Antibody variants against an archaeal N-acetyltransferase

The target is an N-acetyltransferase from Candidatus Verstraetearchaeota archaeon, with the sequence: MSARNQESTYKPIIRESQGLIFIRLAPGKYAFLRYSVNEGKMFINEAYTPEEYRGRGLATKLMEAAVSYAKERNLKIIPVCSFARHYLNKHPELSNLFEQA

The starting antibody Fv, numbered sequentially along each chain, is: VH: DVQLQESGPSLVKPSQTLSLTCSVTGDSINFYFWSWIRKFPGNRLEYMGYVHSSGRTGYNPSLKSRISITRDTSKNQYYLDLNSVTTEDTATYYCANDDPIYWGQGTLVTVSA VL: DIVLTQSPATLSVTPGNSVSLSCRASQSVLFFLHWYQQKSHESPRLLIKATDVLHSGIPSRFSGSGSGTDFTLSINSVETEDFGMYFCQQGFNSSYTFGGGTKLEIK

Structure prediction before any mutation:
Amino acid sequence: MSARNQESTYKPIIRESQGLIFIRLAPGKYAFLRYSVNEGKMFINEAYTPEEYRGRGLATKLMEAAVSYAKERNLKIIPVCSFARHYLNKHPELSNLFEQA
Amino acid sequence: DVQLQESGPSLVKPSQTLSLTCSVTGDSINFYFWSWIRKFPGNRLEYMGYVHSSGRTGYNPSLKSRISITRDTSKNQYYLDLNSVTTEDTATYYCANDDPIYWGQGTLVTVSA
Amino acid sequence: DIVLTQSPATLSVTPGNSVSLSCRASQSVLFFLHWYQQKSHESPRLLIKATDVLHSGIPSRFSGSGSGTDFTLSINSVETEDFGMYFCQQGFNSSYTFGGGTKLEIK
């Protein structure tokens, strides 16, 4: 039963009370974004993917979840960390959602 | 509800292998992570390691090559083997599932000449 | 390894009073911090999962808070069945670690 539900999607989970969007990869292995919300703006402060899991699009999935969250809450995104800035550069169609840090 | 029950010897001599069994009911060990944890005299807890439903294992580096955690899916059991024990390995041993940790009943193993 | 330091080591309290138990991590564990209670001759029991999620069947007088490196377990109006050992555990790093425990005892 649950074996078919494991590792199939790498679906991000948002923990609003902690300002965290994350994916559990294995025991003690997490990919995540840290964010804060202030004055209608969502600051993407840190992105992390464990070295052995890089190159699988995990940080992109995390940013997609952040973008969806910001749209639902009518927030502008401030790309503080370098990955968030690279994401904006690769997605110019989202420029109206982002503001410069 | 998942139930975990430890079994094995309560006394092991130094230099022998400590071998314990965890019998699991209420769920299949072909899913999730299954762990061993021990509690030393003086209330210090140590996570020993796990076996994943895929058969992969992860061990506490402090136990290095002394530890082996294996499973038998036909019996719905998993096992701890700890080689070359010393009196420092005297502890209560718990089997446990993973995240959050749900604990078995615990079994005291004394290592003594 | 992530070291978890619990304080105080022993906490004496009269039933009916409230207490807070501290767990400090040597580096951030985000919110992946769990609390367990262990009474004499029993196995540990989960109280609080992931900083602040009360486990099913645990009385509402228990609560958790914190983030990153600083975490607190609070017991509002301690009852006699609450005396025993309390441990924190981080689930962020693959080598899970535990705090040294806080003994809650009757004053």
């Amino acid at each position: 039963m649950s074996a078919r539900n494991q590792e199939s999607t790498y679906k991000p989970i948002i923990r609003e009370s902690q300002g965290l969007i994350f994916i559990r990869l294995a025991p003690g292995k997490y990919a995540f974004l840290r964010y804060s919300v202030n004055e209608g703006k969502m600051f993407i402060n840190e992105a992390y993917t464990p070295e052995e899991y890089r190159g699988r699009g995990l940080a992109t999935k995390l940013m997609e979840a952040a973008v969806s969250y910001a749209k639902e809450r009518n927030l502008k995104i401030i790309p503080v960390c370098s990955f968030a800035r690279h994401y904006l550069n690769k997605h110019p169609e989202l420029s109206n959602l982002f503001e410069q840090a | 509800d998942v139930q975990l029950q430890e079994s094995g010897p309560s006394l092991v001599k130094p230099s022998q292998t400590l071998s314990l069994t965890c019998s699991v009911t209420g769920d299949s060990i072909n899913f999730y992570f299954w762990s061993w944890i021990r509690k030393f005299p003086g209330n210090r807890l140590e996570y020993m390691g796990y076996v994943h439903s895929s058969g992969r294992t992860g061990y506490n580096p402090s136990l290095k090559s002394r530890i082996s955690i294996t499973r038998d899916t036909s019996k719905n059991q998993y096992y701890l083997d700890l080689n070359s024990v010393t009196t420092e390995d005297t502890a209560t041993y718990y089997c446990a599932n993973d995240d959050p940790i749900y604990w078995g009943q615990g079994t005291l193993v004394t290592v003594s000449a | 390894d992530i070291v978890l330091t619990q304080s105080p080591a022993t906490l004496s309290v009269t039933p009916g009073n409230s207490v807070s138990l501290s767990c400090r991590a040597s580096q951030s564990v985000l919110f992946f911090l769990h609390w367990y209670q262990q009474k004499s001759h029993e196995s540990p029991r989960l109280l609080i999962k992931a900083t602040d999620v009360l486990h099913s069947g645990i009385p509402s007088r228990f609560s958790g808070s914190g983030s990153g490196t600083d975490f607190t377990l609070s017991i509002n109006s301690v009852e006699t069945e609450d005396f025993g050992m309390y441990f924190c555990q981080q689930g962020f790093n693959s080598s899970y670690t535990f705090g040294g425990g806080t003994k809650l005892e009757i004053k």

All the structures and binding effects here come from computation, and it would take experiments to confirm them.

We begin with VH Tyr50Leu, which makes no real difference to predicted binding. Tyrosine and leucine both rest against the target's Pro27, so a nonpolar side chain seems to be enough here. Elsewhere, VL Asn93 and Tyr96 pick up hydrogen bonds to the target backbone around Gly28, while VH Asp99 loses its packing against target Arg24. The starting design remains the parent.

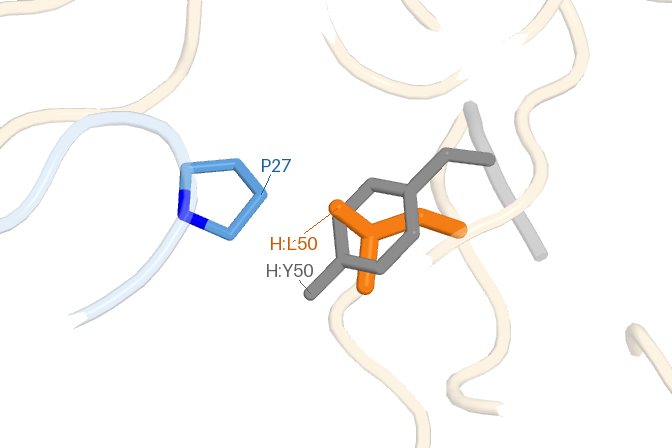
VH Tyr50Leu beside target Pro27, with the old side chain in gray, the new one in orange and target residues in blue. Here and below, any dashes link polar atoms that lie close in one sampled model; the text counts only contacts that most of the models share.

The next variant combines VL Leu30Glu, Phe92Val and Ser94Asp, and the result is a large predicted loss. In the parent, Leu30 lies against target Leu20 and Phe32, Phe92 also meets that phenylalanine, and Ser94 only grazes target Pro27 and Gly28. The variant cannot be placed reliably on the target. Adding charges and shrinking a ring probably spoils a hydrophobic patch, but we cannot single out one mutation. All three are dropped.

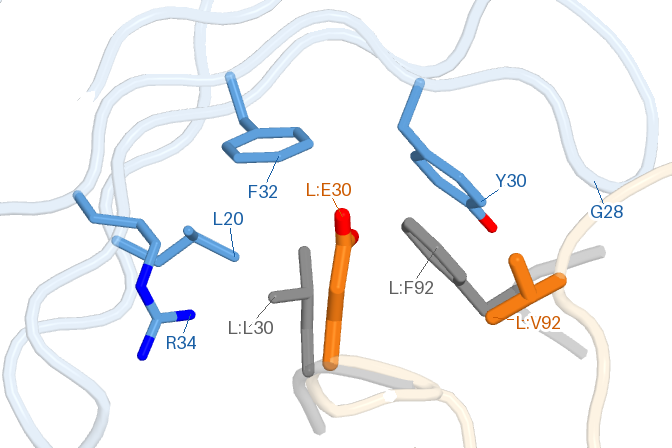
VL Leu30Glu and Phe92Val overlaid on the parent's pose, with target Leu20, Tyr30, Phe32 and Arg34.

VL Asn93Thr gives a predicted gain. Both side chains merely brush target Gly28, and VL Leu30 even loses its contact with target Leu20, so the contacts do not explain the improvement. This variant becomes the parent.

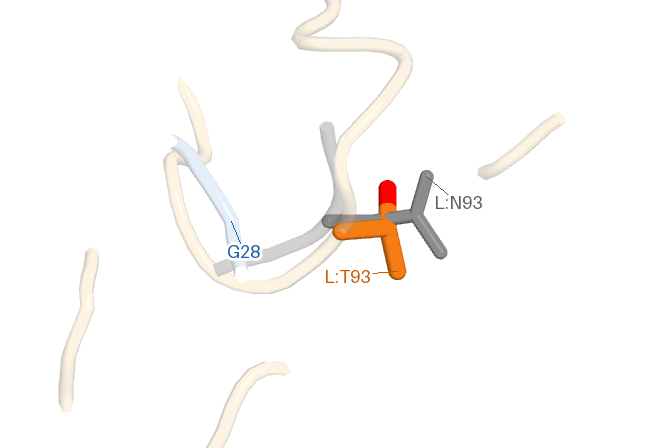
VL Asn93Thr near target Gly28.

With VH Phe33Tyr, predicted binding is essentially unchanged. The ring still sits against target Ala26 and Pro27, and tyrosine adds a hydrogen bond to the backbone of target Leu25. VH His52 also bonds to target Glu7. A polar group gives up water to make such bonds, which may cancel their benefit. We keep phenylalanine.

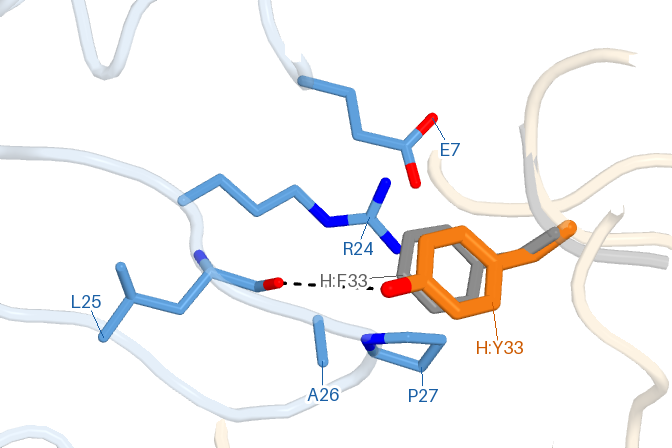
VH Phe33Tyr with target Glu7, Leu25, Ala26 and Pro27.

At the same position, the predicted effect of VH Phe33Ala is negative. Alanine still touches target Pro27 but no longer reaches Ala26. Since phenylalanine and tyrosine perform alike, the ring's coverage of this loop is probably what matters. Phenylalanine stays.

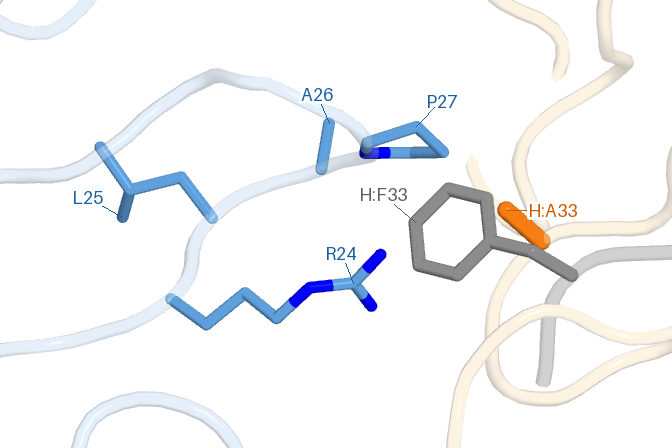
VH Phe33Ala with target Ala26 and Pro27.

Now take VL Tyr96Leu, which brings a predicted gain. Leucine gives up the tyrosine's hydrogen bond to target Arg24 but keeps the contact with Pro27. Meanwhile, VL Gly91 and Ser94 form backbone-to-backbone hydrogen bonds with target Gly28. The smaller side chain may let CDR-L3 settle closer to the target loop. Leu96 goes into the parent.

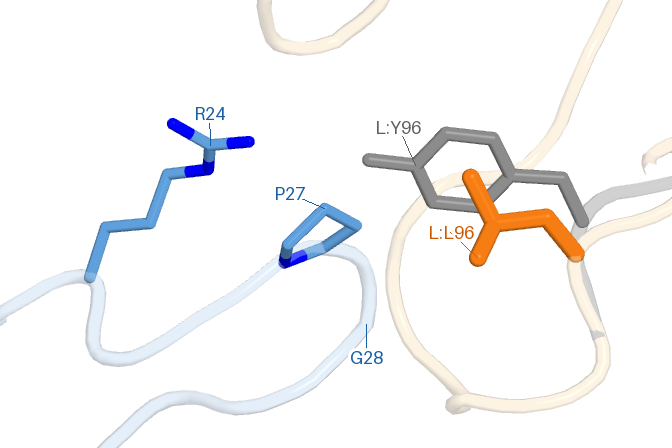
VL Tyr96Leu with target Arg24, Pro27 and Gly28.

For VL Phe31Met, the predicted effect is positive. In the current parent, phenylalanine contacts target Gln18 and Leu20, whereas methionine reaches Arg15 and Phe22 as well. The backbone of VL Gly66, in the framework, also gains a hydrogen bond to target Gln18. A flexible, nonpolar chain may fit this uneven surface more easily than a rigid ring, although phenylalanine did reach the same residues in the starting design. We carry Met31 forward.

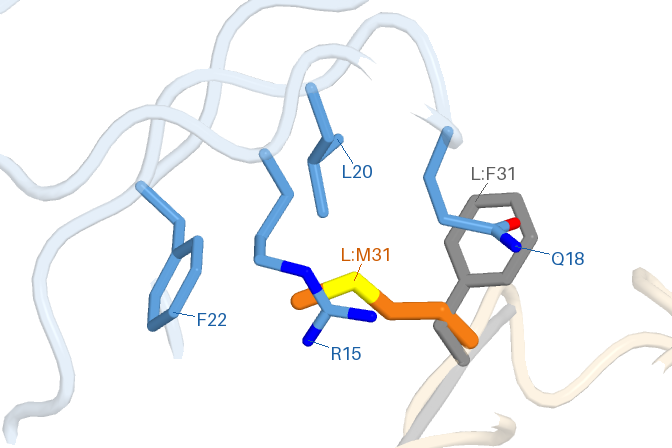
VL Phe31Met among target Arg15, Gln18, Leu20 and Phe22.

VL Leu96Tyr puts the earlier tyrosine back, and the predicted effect is neutral. The hydrogen bond to target Arg24 returns, the backbone bonds to Gly28 disappear, and the Pro27 contact persists. These look like alternative ways of holding the same region, so leucine's earlier advantage may be modest or depend on the surrounding sequence. The parent keeps leucine.

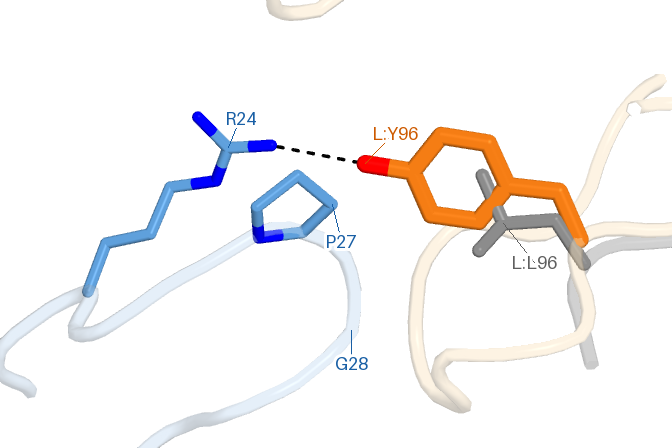
VL Leu96Tyr with target Arg24, Pro27 and Gly28.

Moving to CDR-H3, VH Asp98Val produces a predicted loss. Aspartate forms a salt bridge with target Arg24, while valine offers only a nonpolar contact with Pro27. That contact apparently cannot make up for removing one of the arginine's charged partners, and we retain Asp98.

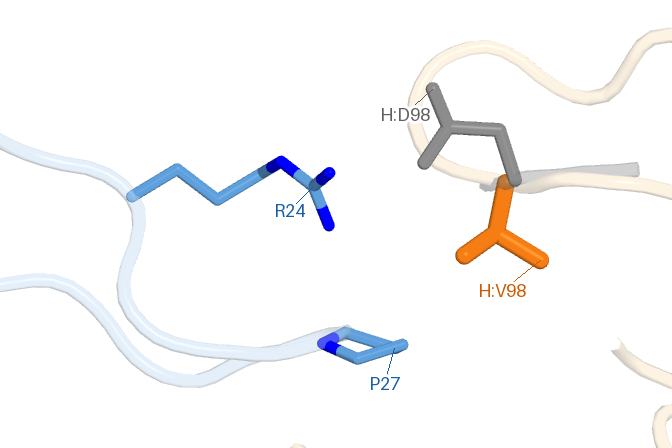
VH Asp98Val with target Arg24 and Pro27.

VH Phe31Asp leaves predicted binding about where it was. Phenylalanine leans on Arg4, near the target's N-terminus, and aspartate finds no stable contact despite its complementary charge. The salt bridge from VH Asp27 to target Arg4 also goes, as does the bond from VL Gly66 to target Gln18. These contacts seem to contribute little overall. The parent is unchanged.

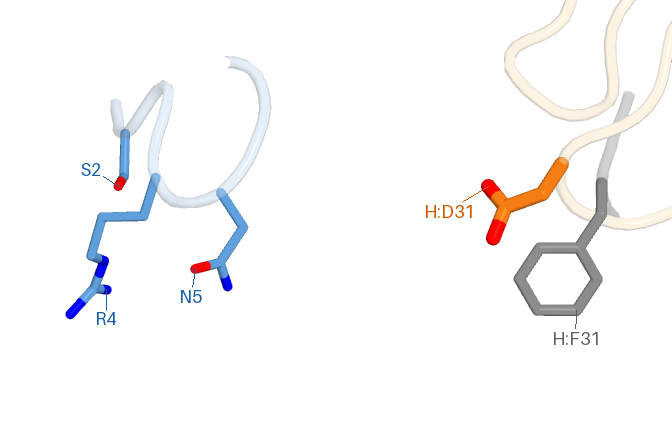
VH Phe31Asp near target Ser2, Arg4 and Asn5.

We return to VH Phe33Tyr, now with VL Leu96 and Met31 in place, and see neither a predicted gain nor a loss. As before, tyrosine preserves the contacts with target Ala26 and Pro27 and adds a hydrogen bond to the Leu25 backbone. The hydroxyl appears to be tolerated but unnecessary, so phenylalanine remains.

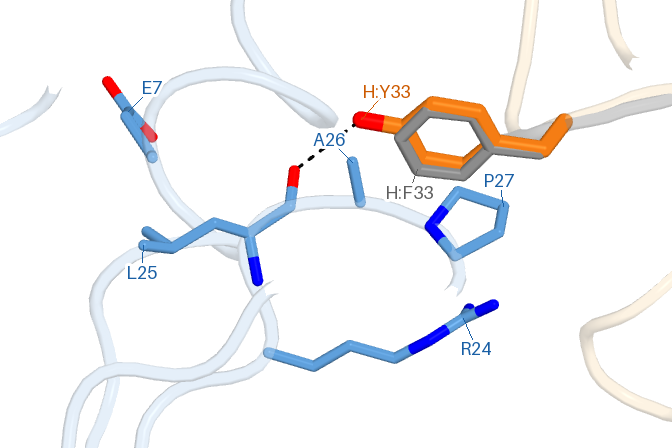
VH Phe33Tyr with target Leu25, Ala26 and Pro27.

A large predicted loss follows from VH Tyr50Arg. Arginine touches target Pro27 just as tyrosine does, but contacts fall away elsewhere: VH Asp27 with target Arg4, VL Leu30 with target Arg34, and VL Phe92 with target Phe32. Leucine was acceptable here, so losing the ring is unlikely to be the cause. More plausibly, a long, positively charged side chain suits this nonpolar spot poorly and disturbs the wider fit. Tyr50 stays.

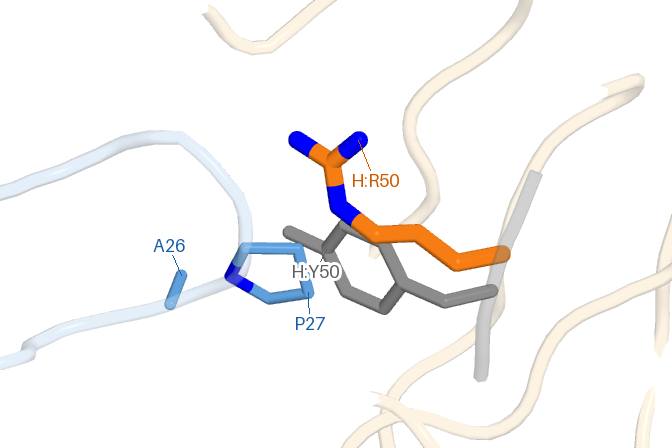
VH Tyr50Arg beside target Ala26 and Pro27.

Next come VH Phe31Asp, VL Thr51Ala and VL Leu96Tyr together, and their predicted effect is positive. This time Asp31 keeps the contact with target Arg4. Ala51, like threonine, only skims target Gln18. Tyr96 stays against target Pro27 and again trades the CDR-L3 backbone bonds to Gly28 for a hydrogen bond to Arg24. New hydrogen bonds also run from the VH Asp98 backbone to target Arg24 and from VL Asp52 to target Gln18.

Phe31Asp and Leu96Tyr were each neutral alone. It is tempting to think that alanine makes room for its neighbor Asp52, but Thr51Ala is untested by itself, so the credit belongs to the combination. All three mutations enter the parent.

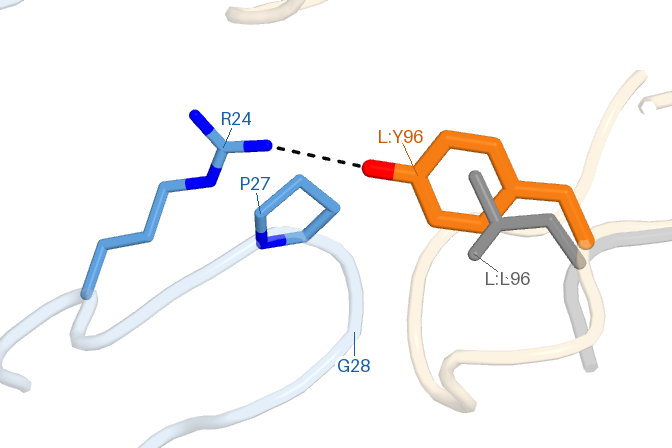
VL Leu96Tyr in the combined variant, with target Arg24, Pro27 and Gly28.

The predicted effect of VH Tyr32Ile is negligible. Tyrosine has only glancing contact with target Ser2 and Arg4, and isoleucine has no lasting contact at all. The neighboring VH Asp31 also lets go of Arg4, which again suggests that this edge of the interface matters little. We keep tyrosine.

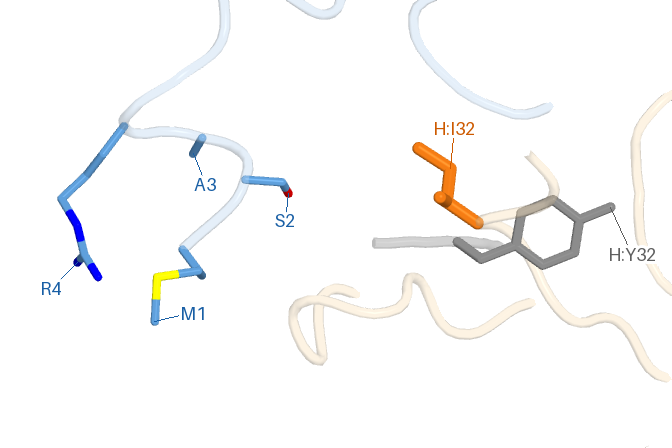
VH Tyr32Ile near target Ser2, Ala3 and Arg4.

VL Phe32Arg leads to a large predicted loss. The parent's phenylalanine nestles against target Leu20, Phe22 and Tyr30, and with arginine there is no dependable model of the complex. The likely reason is that a charged group replaces a ring well matched to this hydrophobic, aromatic strand surface. The mutation is discarded.

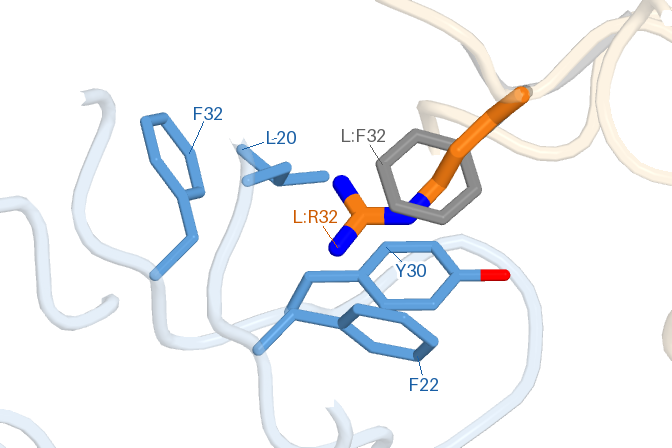
VL Phe32Arg overlaid on the parent's pose, with target Leu20, Phe22, Tyr30 and Phe32.

VH Asp31Ser causes no appreciable change in predicted binding. Aspartate lies against target Arg4, while the shorter serine hardly reaches it. Phenylalanine, aspartate and serine have each proved comparable in single substitutions, so this position seems to need neither a ring nor a charge. The parent keeps Asp31.

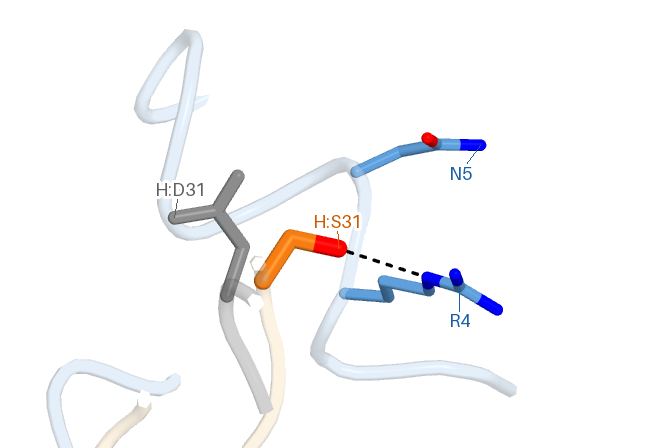
VH Asp31Ser near target Arg4 and Asn5.

The best design overall carries VH Phe31Asp and VL Phe31Met, Thr51Ala and Asn93Thr, with VL position 96 back at its original tyrosine. It shows a large predicted gain over the start, and its interface is modelled with confidence.

Its sequence is: VH: DVQLQESGPSLVKPSQTLSLTCSVTGDSINDYFWSWIRKFPGNRLEYMGYVHSSGRTGYNPSLKSRISITRDTSKNQYYLDLNSVTTEDTATYYCANDDPIYWGQGTLVTVSA VL: DIVLTQSPATLSVTPGNSVSLSCRASQSVLMFLHWYQQKSHESPRLLIKAADVLHSGIPSRFSGSGSGTDFTLSINSVETEDFGMYFCQQGFTSSYTFGGGTKLEIK

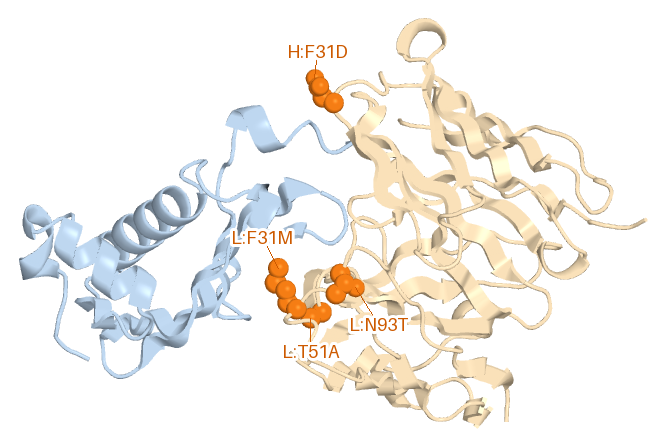
The whole final complex, with the target in pale blue, the antibody in pale orange and side chains that differ from the start as orange spheres.

So what does this target want from a binder? The predictions favor nonpolar cover for the strand surface formed by its Leu20, Phe22, Tyr30 and Phe32. That means keeping the ring of VL Phe32, a flexible methionine at VL 31 and, on less direct evidence, the hydrophobic VL Leu30 and Phe92. At the edge of this patch, VL Asp52 provides a modelled polar partner for target Arg15, Ser17 and Gln18.

Around target Ala26 and Pro27, the predictions favor an aromatic ring at VH 33, and either tyrosine or leucine at VH 50 and VL 96. Target Arg24 is best met with negative charge, supplied by VH Asp98 and Asp99, though only Asp98 was tested. Threonine is preferred over asparagine at VL 93 for reasons that remain unclear, and VH 31 and 32 tolerate the substitutions tried.

The changes to avoid, on these predictions, are arginine at VL 32 or VH 50, the combined acidic and smaller replacements at VL 30, 92 and 94, trimming VH 33 to alanine, and giving up the salt bridge from VH Asp98. An extra hydrogen bond is not by itself a reason to expect tighter binding.